The nanobody in this exercise covers a patch of a DUF4440 domain-containing protein from Spirosomataceae. The patch comprises a helix, the strands beside it and several loops, and mixes hydrophobic side chains with lysines. All structures and binding outcomes here are computational estimates, and none has been measured.

Target sequence: MFSFNSKAQNADDLKQIIIKKYKRVRTTLKNGDPNYVLEMLANDAILFLPNGTEVVGKAALKPFYEKVALTGIDIESTPTAVELLSETTAFEVGIFTSTTKTSKKNSAKYINIWKKIDGDWKLYKAIDQAKL

Starting nanobody: QVQLVESGGGLVQAGGSLRLSCAASGRNFSNFILAWFRQAPGKEREFVAAVNYEGRTSYADSVKGRFTISRDNAKNTVFLQMNSLKPEDTAVYYCAALDLDKFDYWYAFYDYWGQGTQVTVSS

Computed backbone of the complex, before any changes:
């Protein structure tokens, strides 16, 4: 008897894992704590910003997210699709929204690449699009 | 709208202390994140310390335990207490402010900058 696990079911399972990670990122960043988002990132992760800046590796990502956490910004990321590229690599698209303590709101689409490292899914490349 | 004026720089011997002040003027200061940066000759400007509207702080690793940032919202002033100064702390120190109404998650730079005050640490 074969166990039936489809790539569609495995992608849905990963989507739920990513949603849980994003809920924790939201709570911790809003409360001034950058440590979980930094833990979720791969050591060699790159954040590609819409202005052409690249934040490369945890050494640069640490001060970036420390600043973000100081703002108390409320970030909600909503995956719209997840696709497994391999057993250890995944592609995600979604919409992120942010709300500042002064109620200024922004939203943008994103593309993320995830890698499974030591049994845990880590954010490896993150690409944010400016909303026009 | 916001102007930042630094004071308190000068010459000090290694091991000494200085206290920098930055007076901000303009409208409501309470929603700003306030920070200190520094730039040594021939180097890029680097982050030193920041304090948010709730008093939470962040420090560069190179200054942790030696420098303390604080703010007085009633006087629209941010301070940097610098202790155990080293020759490598020699730089122009800039006050900076981030307006949360202008904050863009992707834009890394502070909105307002002072003109700087020189700190020179002799050996």
């Amino acid at each position: 008897m074969f166990s039936f696990n489809s790539k569609a079911q495995n992608a849905d399972d990963l989507k739920q894992i990513i949603i849980k990670k994003y809920k924790r990122v939201r709570t911790t960043l809003k409360n001034g704590d950058p440590n979980y988002v930094l833990e979720m990132l791969a050591n060699d992760a790159i954040l590609f910003l819409p202005n052409g800046t690249e934040v490369v590796g945890k050494a640069a990502l640490k001060p970036f997210y420390e600043k973000v956490a100081l703002t108390g910004i409320d970030i909600e990321s909503t995956p719209t699709a997840v696709e497994l590229l391999s057993e250890t690599t995944a592609f995600e698209v979604g919409i992120f929204t942010s709300t500042t303590k002064t109620s200024k709101k922004n939203s943008a689409k994103y593309i993320n690449i995830w890698k499974k490292i030591d049994g845990d899914w880590k954010l490896y490349k993150a690409i944010d699009q400016a909303k026009l | 709208q916001v102007q930042l004026v630094e004071s308190g720089g000068g010459l000090v011997q290694a091991g000494g202390s200085l206290r920098l002040s930055c007076a901000a003027s303009g409208r409501n200061f309470s929603n700003f994140i306030l920070a200190w940066f520094r730039q040594a000759p021939g180097k890029e400007r680097e982050f030193v310390a920041a304090v948010n509207y709730e008093g939470r702080t962040s420090y560069a690793d190179s200054v942790k335990g030696r420098f303390t940032i604080s703010r007085d919202n009633a006087k629209n002033t941010v301070f940097l207490q610098m202790n155990s100064l080293k020759p490598e702390d020699t730089a122009v120190y800039y006050c900076a402010a981030l307006d949360l109404d202008k904050f863009d998650y992707w834009y890394a730079f502070y909105d307002y900058w002072g003109q700087g005050t020189q700190v020179t640490v002799s050996s």

Numbering runs sequentially along each chain, not by an antibody scheme. The nanobody's CDR2 loop meets the helix at target L70 and T71, while CDR3 reaches across to target I75, F96 and D128. Each candidate carries mutations in the nanobody and is compared with the current lead, initially the starting design.

What happens when CDR2 changes from N to K at position 52 and Y to L at position 53? N52 rests on target L70 and hydrogen-bonds to its backbone. Y53 bonds to the backbone of target T71 and lies against target T71 and K101.

Result: The modelled interaction gets weaker. K52 only grazes L70, L53 has no stable contact, and the nanobody shifts. Losing these backbone bonds plausibly loosens CDR2's hold on the helix.

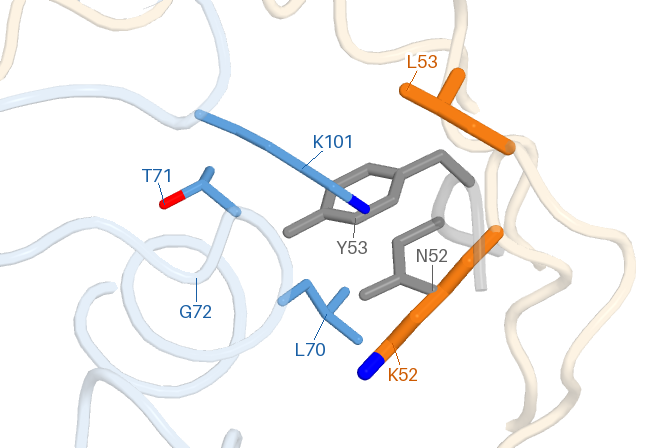
N to K at position 52 and Y to L at position 53 near target L70, T71 and K101, with old side chains gray, new ones orange and target residues blue. The close-ups each come from a single predicted structure, whose polar contacts are dashed; the discussion ignores those that don't recur across predictions.

How do A to V at position 50 and Y to N at position 110 fare? A50 in CDR2 skims target L70, and Y110 in CDR3 leans on target K67.

Result: This candidate is far less likely to bind, by the model, and has no reliable placement. Crowding by valine or loss of the aromatic ring could be responsible.

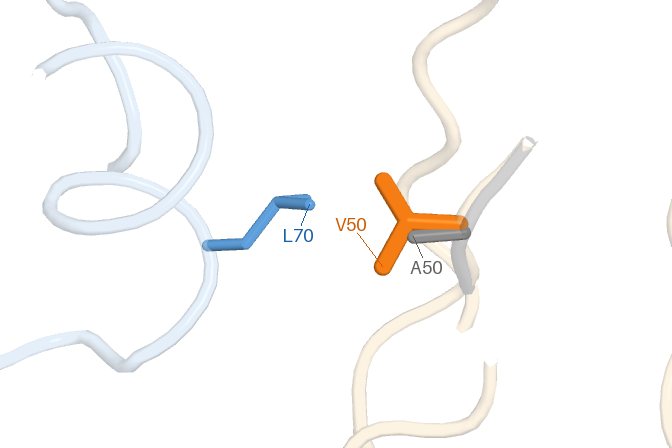
A to V at position 50 beside target L70, overlaid on the earlier design's pose.

What about D to S at position 101 and Y to L at position 105, both in CDR3? D101 hydrogen-bonds to target T102 and, through the backbone, K104. Y105 sits among target F64, Y65, V68, I75 and F96, bonding to Y65.

Result: The modelled interface holds about level, so the lead stands. S101 makes little contact, and L105 keeps V68, I75 and F96. Binder Y53 lets go, while binder E54 forms a salt bridge with target K101. Leucine may supply enough hydrophobic surface to replace the ring.

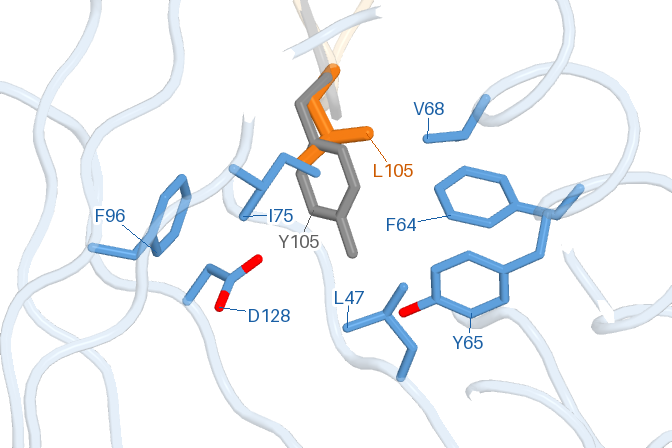
Y to L at position 105 among target F64, Y65, V68, I75 and F96.

What follows from S to D at position 58 with D to G at position 101? S58 in CDR2 touches target L70, and D101 holds target T102 and K104.

Result: Predicted binding is essentially unchanged. D58 keeps L70 but approaches the like charge of target E66, and G101 largely withdraws. The aspartate's bonds at 101 again appear dispensable.

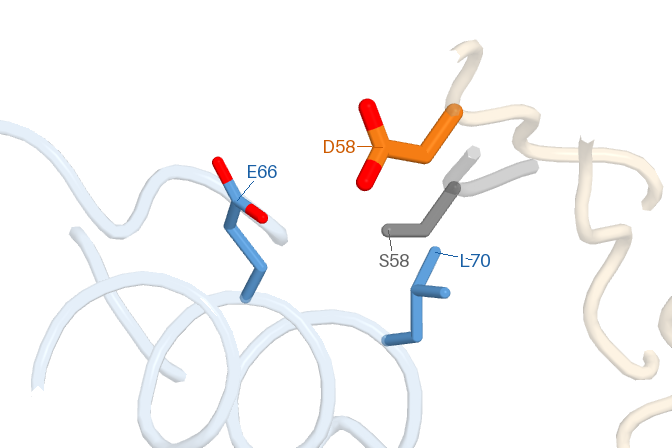
S to D at position 58 near target E66 and L70.

Suppose we make S to N at position 58 and Y to F at position 110, where the old residues touch target L70 and K67 respectively. What then?

Result: The pair is expected to hurt. N58 keeps L70, while F110 nearly leaves K67 and binder A108 settles against it. The missing hydroxyl may matter, but neither mutation is tested alone.

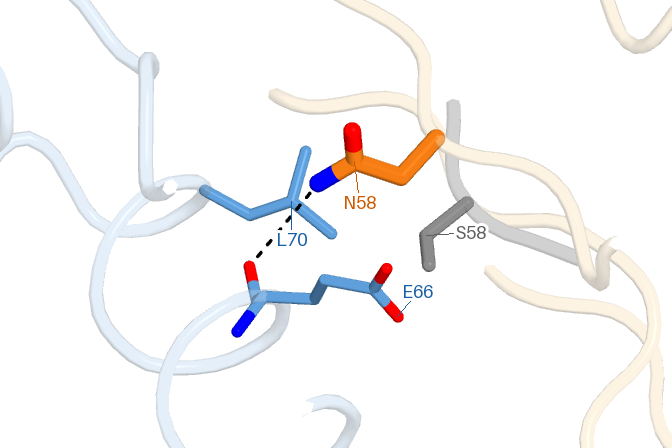
S to N at position 58 near target E66 and L70.

Consider Y to W at position 53 with F to S at position 109. Y53 lies against target T71 and K101 with a bond to the T71 backbone, and F109 in CDR3 brushes target K67. Which way does the prediction move?

Result: The modelled interaction gets stronger, and this candidate becomes the current lead. W53 retains T71 and K101 without the hydrogen bond, S109 stays peripheral, and binder N52 keeps only its bond to target L70. A broader ring may cover the threonine and the lysine's hydrocarbon stem better, though serine could also contribute.

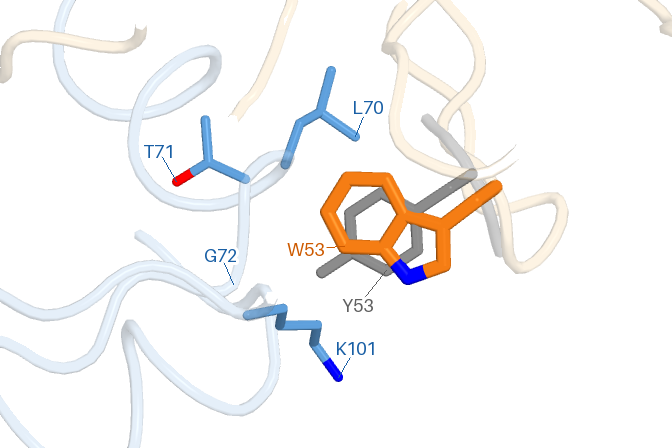
Y to W at position 53 beside target T71 and K101.

What do N to Y at position 52 and F to Y at position 103 do? N52 bonds to the backbone of target L70, and F103 in CDR3 rests on target T71 and I73.

Result: The modelled interface deteriorates sharply, leaving no convincing pose. Tyrosine may be too bulky at 52, or its hydroxyl may be poorly accommodated at 103.

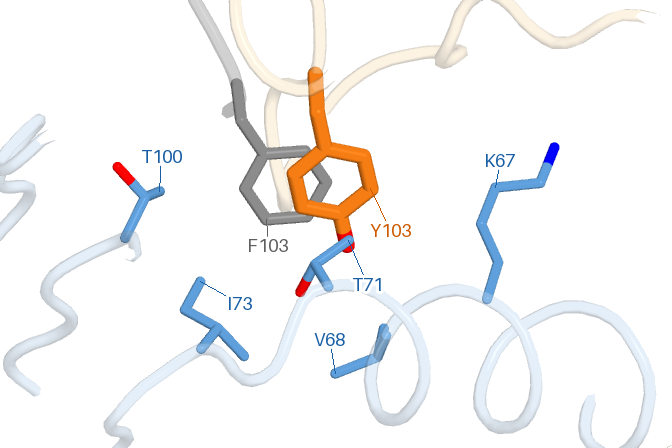
F to Y at position 103 near target T71 and I73.

How does the model judge T to V at position 57 and Y to L at position 107? T57 in CDR2 grazes target L70. Y107 in CDR3 touches target N51 and bonds to its backbone.

Result: The candidate is about as likely to bind as the lead, which stays. V57 remains marginal, and L107 trades N51 for a backbone hydrogen bond with target K67, which may compensate.

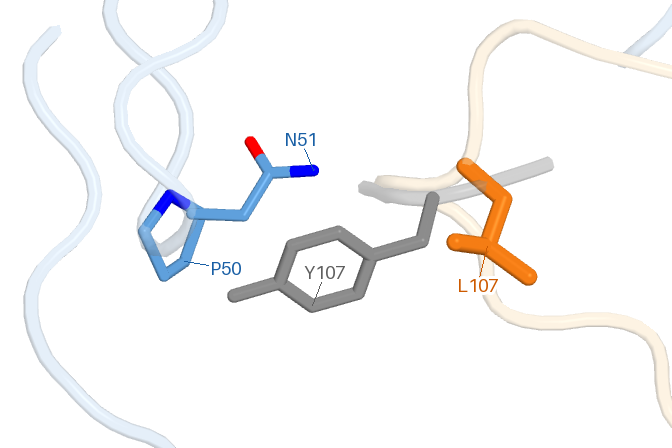
Y to L at position 107 beside target P50 and N51.

And T to M at position 57 with Y to M at position 105? T57 scarcely reaches target L70, whereas Y105 fills the hydrophobic patch around target V68, I75 and F96 and bonds to target Y65.

Result: Little changes in predicted binding. M57 stays peripheral, M105 keeps only V68 and I75, and binder W106 loses its bond to target D128. As with leucine, partial hydrophobic coverage seems sufficient.

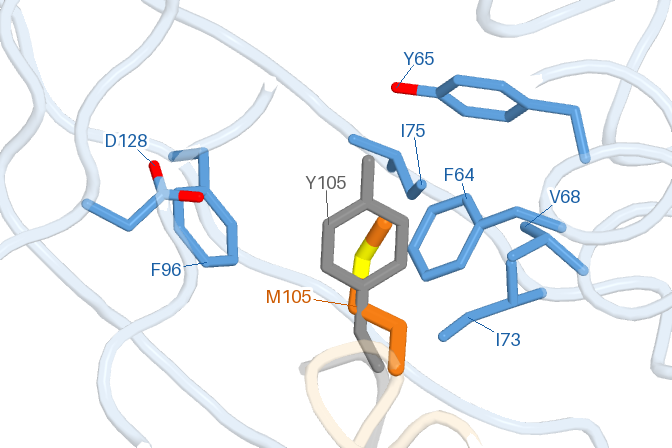
Y to M at position 105 among target Y65, V68, I75 and F96.

What comes of N to I at position 52 and R to T at position 56? These CDR2 residues bond to the backbones of target L70 and N31 respectively, and R56 also touches target G32 and L70.

Result: The pair is expected to hurt badly, and no dependable pose emerges. Isoleucine has no polar side-chain group and threonine lacks arginine's reach, so both bonds are probably lost.

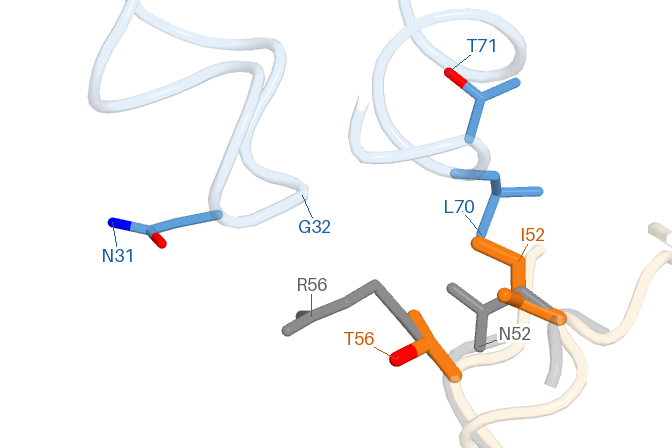
N to I at position 52 and R to T at position 56 near target N31, G32 and L70, overlaid on the earlier design's pose.

What if we make W to Y at position 53 and L to Q at position 100? Both old residues touch target T71 and K101, and L100 in CDR3 also meets target T102.

Result: The modelled interaction gets much weaker. Y53 bonds to K101, Q100 bonds to the T71 backbone, and binder N31 loses T102. The new hydrogen bonds apparently fail to repay the lost hydrophobic cover.

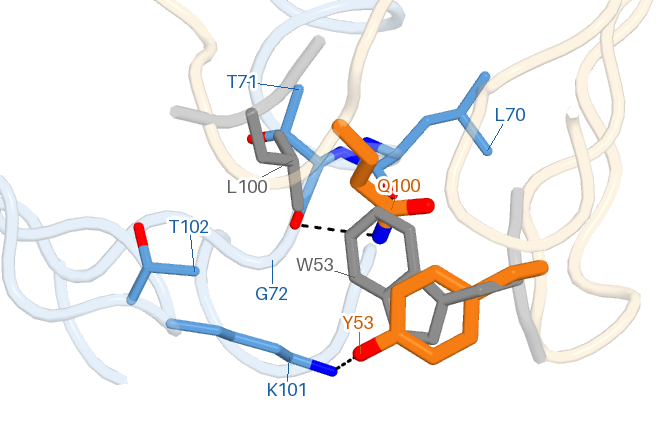
W to Y at position 53 and L to Q at position 100 around target T71, K101 and T102.

How do D to E at position 104 and Y to S at position 110 compare with the lead? Binder D104 forms a salt bridge with target K131, and Y110 now only brushes target K67.

Result: By the model, binding is much less likely, and the placement is uncertain. The longer acid may fit poorly. Alternatively, Y110 may support CDR3's shape, since every candidate replacing it has suffered.

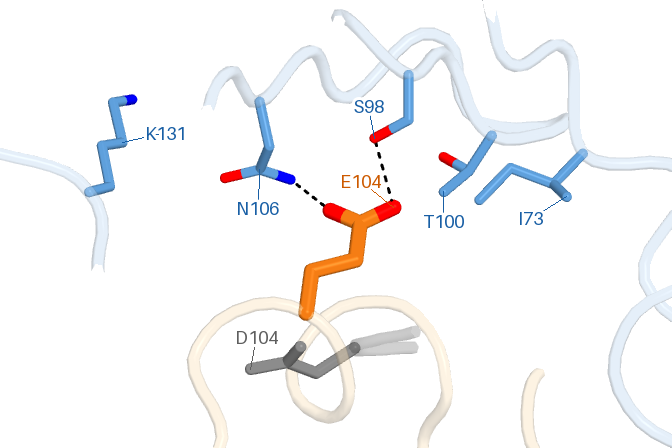
D to E at position 104 near target N106 and K131.

Take W to V at position 106 and Y to N at position 107. W106 spreads over target L49, P50, F96, N106, A108 and K131 and bonds to target D128, while Y107 holds target N51. What is the effect?

Result: The prediction hardly moves, and the lead remains. V106 touches L49, P50 and N51, and N107 makes a backbone bond with target K67. Binder Y105 leaves target F64 and Y65 to take over the D128 bond, suggesting that the loop can rearrange to compensate.

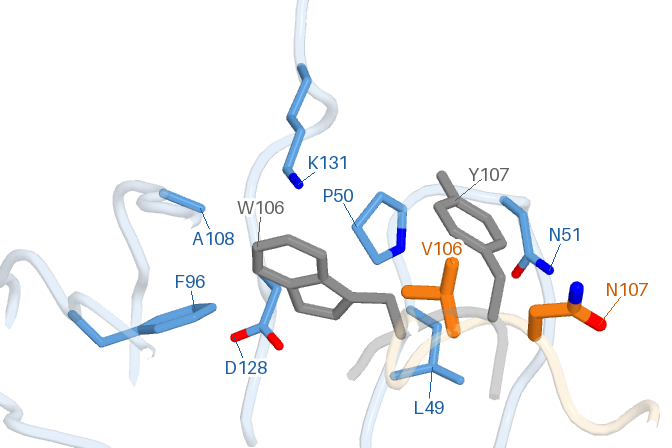
W to V at position 106 and Y to N at position 107 near target L49, P50, N51 and D128.

What about W to G at position 106 and Y to Q at position 107, where the old rings reach target F96, D128 and N51?

Result: The modelled interface is again comparable. G106 has almost no contact, Q107 makes the backbone bond with target K67, and binder S58 bonds to target E66. These small gains do not readily explain why losing tryptophan costs so little.

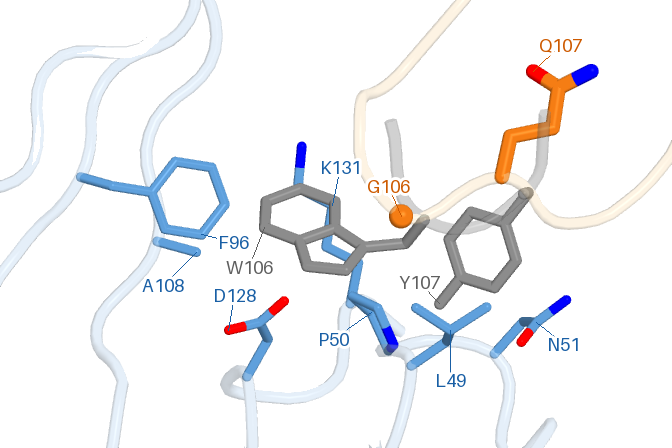
W to G at position 106 and Y to Q at position 107 near target P50, N51, F96 and D128.

Where do L to Y at position 98 and W to N at position 106 leave the design? L98 in CDR3 leans on target K67, and W106 spans target L49, F96, D128 and their neighbours.

Result: The modelled interface deteriorates. Y98 keeps K67, and binder N106 touches only target N51. Binder F103 loses target T71, and binder Y105 loses target F64 and Y65. Since valine and glycine are tolerated at 106, the bulkier Y98 or asparagine itself may disturb the loop.

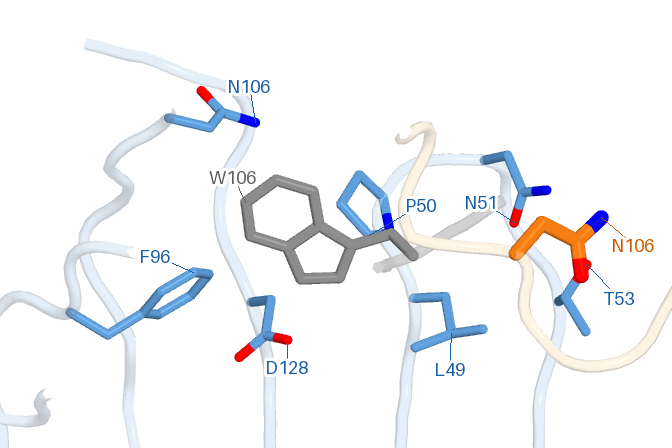
W to N at position 106 near target L49, P50, N51 and F96.

How do L to M at position 34 and S to D at position 58 perform? L34 in CDR1 has no lasting target contact, and S58 touches target L70.

Result: This candidate is more likely to bind, by the model, and becomes the current lead. M34 stays off the target, D58 touches L70 and target E66 despite the like charge, and binder L100 gains a backbone bond with target T102. The contacts offer no clear explanation. D58 appeared earlier in a neutral pair, so an indirect effect of M34 is possible but unproven.

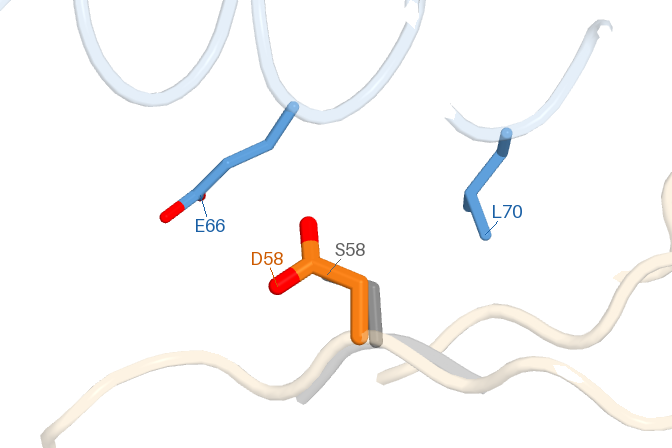
S to D at position 58 beside target E66 and L70.

What happens with I to L at position 33 and Y to S at position 107? I33 in CDR1 rests on target L70 and T71. Y107 covers target L49, P50 and N51, bonding to the N51 backbone.

Result: The modelled interaction weakens. L33 loses T71, S107 switches to a backbone bond with target K67, and binder W106 loses its bond to target D128, although binder D104 gains a salt bridge with target K104. Other replacements at 107 were tolerated, which casts some suspicion on leucine's shape at 33.

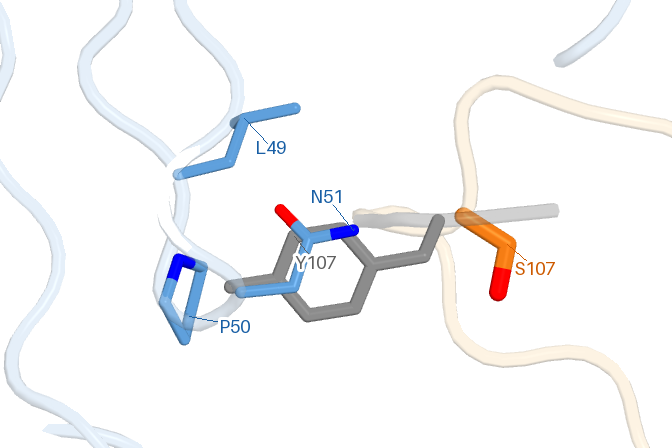
Y to S at position 107 near target L49, P50 and N51.

What do N to W at position 52 and D to Q at position 101 bring? N52 touches target L70 and bonds to its backbone, and D101 bonds to target T102.

Result: These mutations are expected to hurt greatly, with no credible pose found. Position 101 has tolerated other substitutions, so the large ring at 52 is the likelier cause.

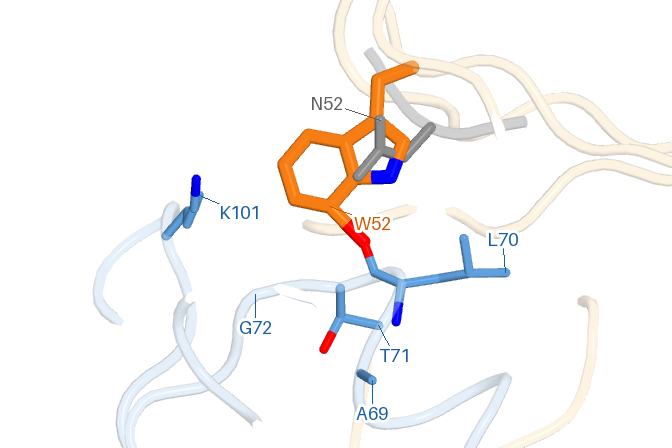
N to W at position 52 near target L70 and T71.

The best design carries L to M at position 34, Y to W at position 53, S to D at position 58 and F to S at position 109. By the model it is far more likely to bind than the starting nanobody, although its predicted interface is only moderately confident.

Final nanobody: QVQLVESGGGLVQAGGSLRLSCAASGRNFSNFIMAWFRQAPGKEREFVAAVNWEGRTDYADSVKGRFTISRDNAKNTVFLQMNSLKPEDTAVYYCAALDLDKFDYWYASYDYWGQGTQVTVSS

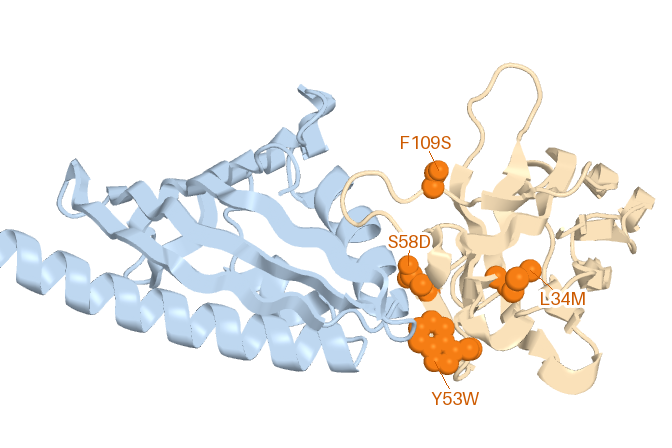
The final complex, with the target pale blue, the nanobody pale orange and side chains that differ from the start as orange spheres.

The predictions favor a binder that grips the helix at target L70 and T71. That means a compact hydrogen-bonding asparagine at binder position 52, tryptophan at 53 against target T71 and K101, and hydrophobic support from binder I33, L100 and F103. They also favor keeping binder R56 for the backbone of target N31, D104 for target K131, and tyrosine at 110. Because mutations came in pairs, these individual preferences are inferences.

Binder position 105 suits a sizeable hydrophobic side chain against target V68 and I75, not necessarily an aromatic one. Positions 57, 101, 106 and 107 accept several substitutions, despite the extensive contacts of W106. The changes to avoid, by the model, are bulky or nonpolar replacements at 52, loss of Y110, and trading hydrophobic cover around target T71 and K101 for polar contacts.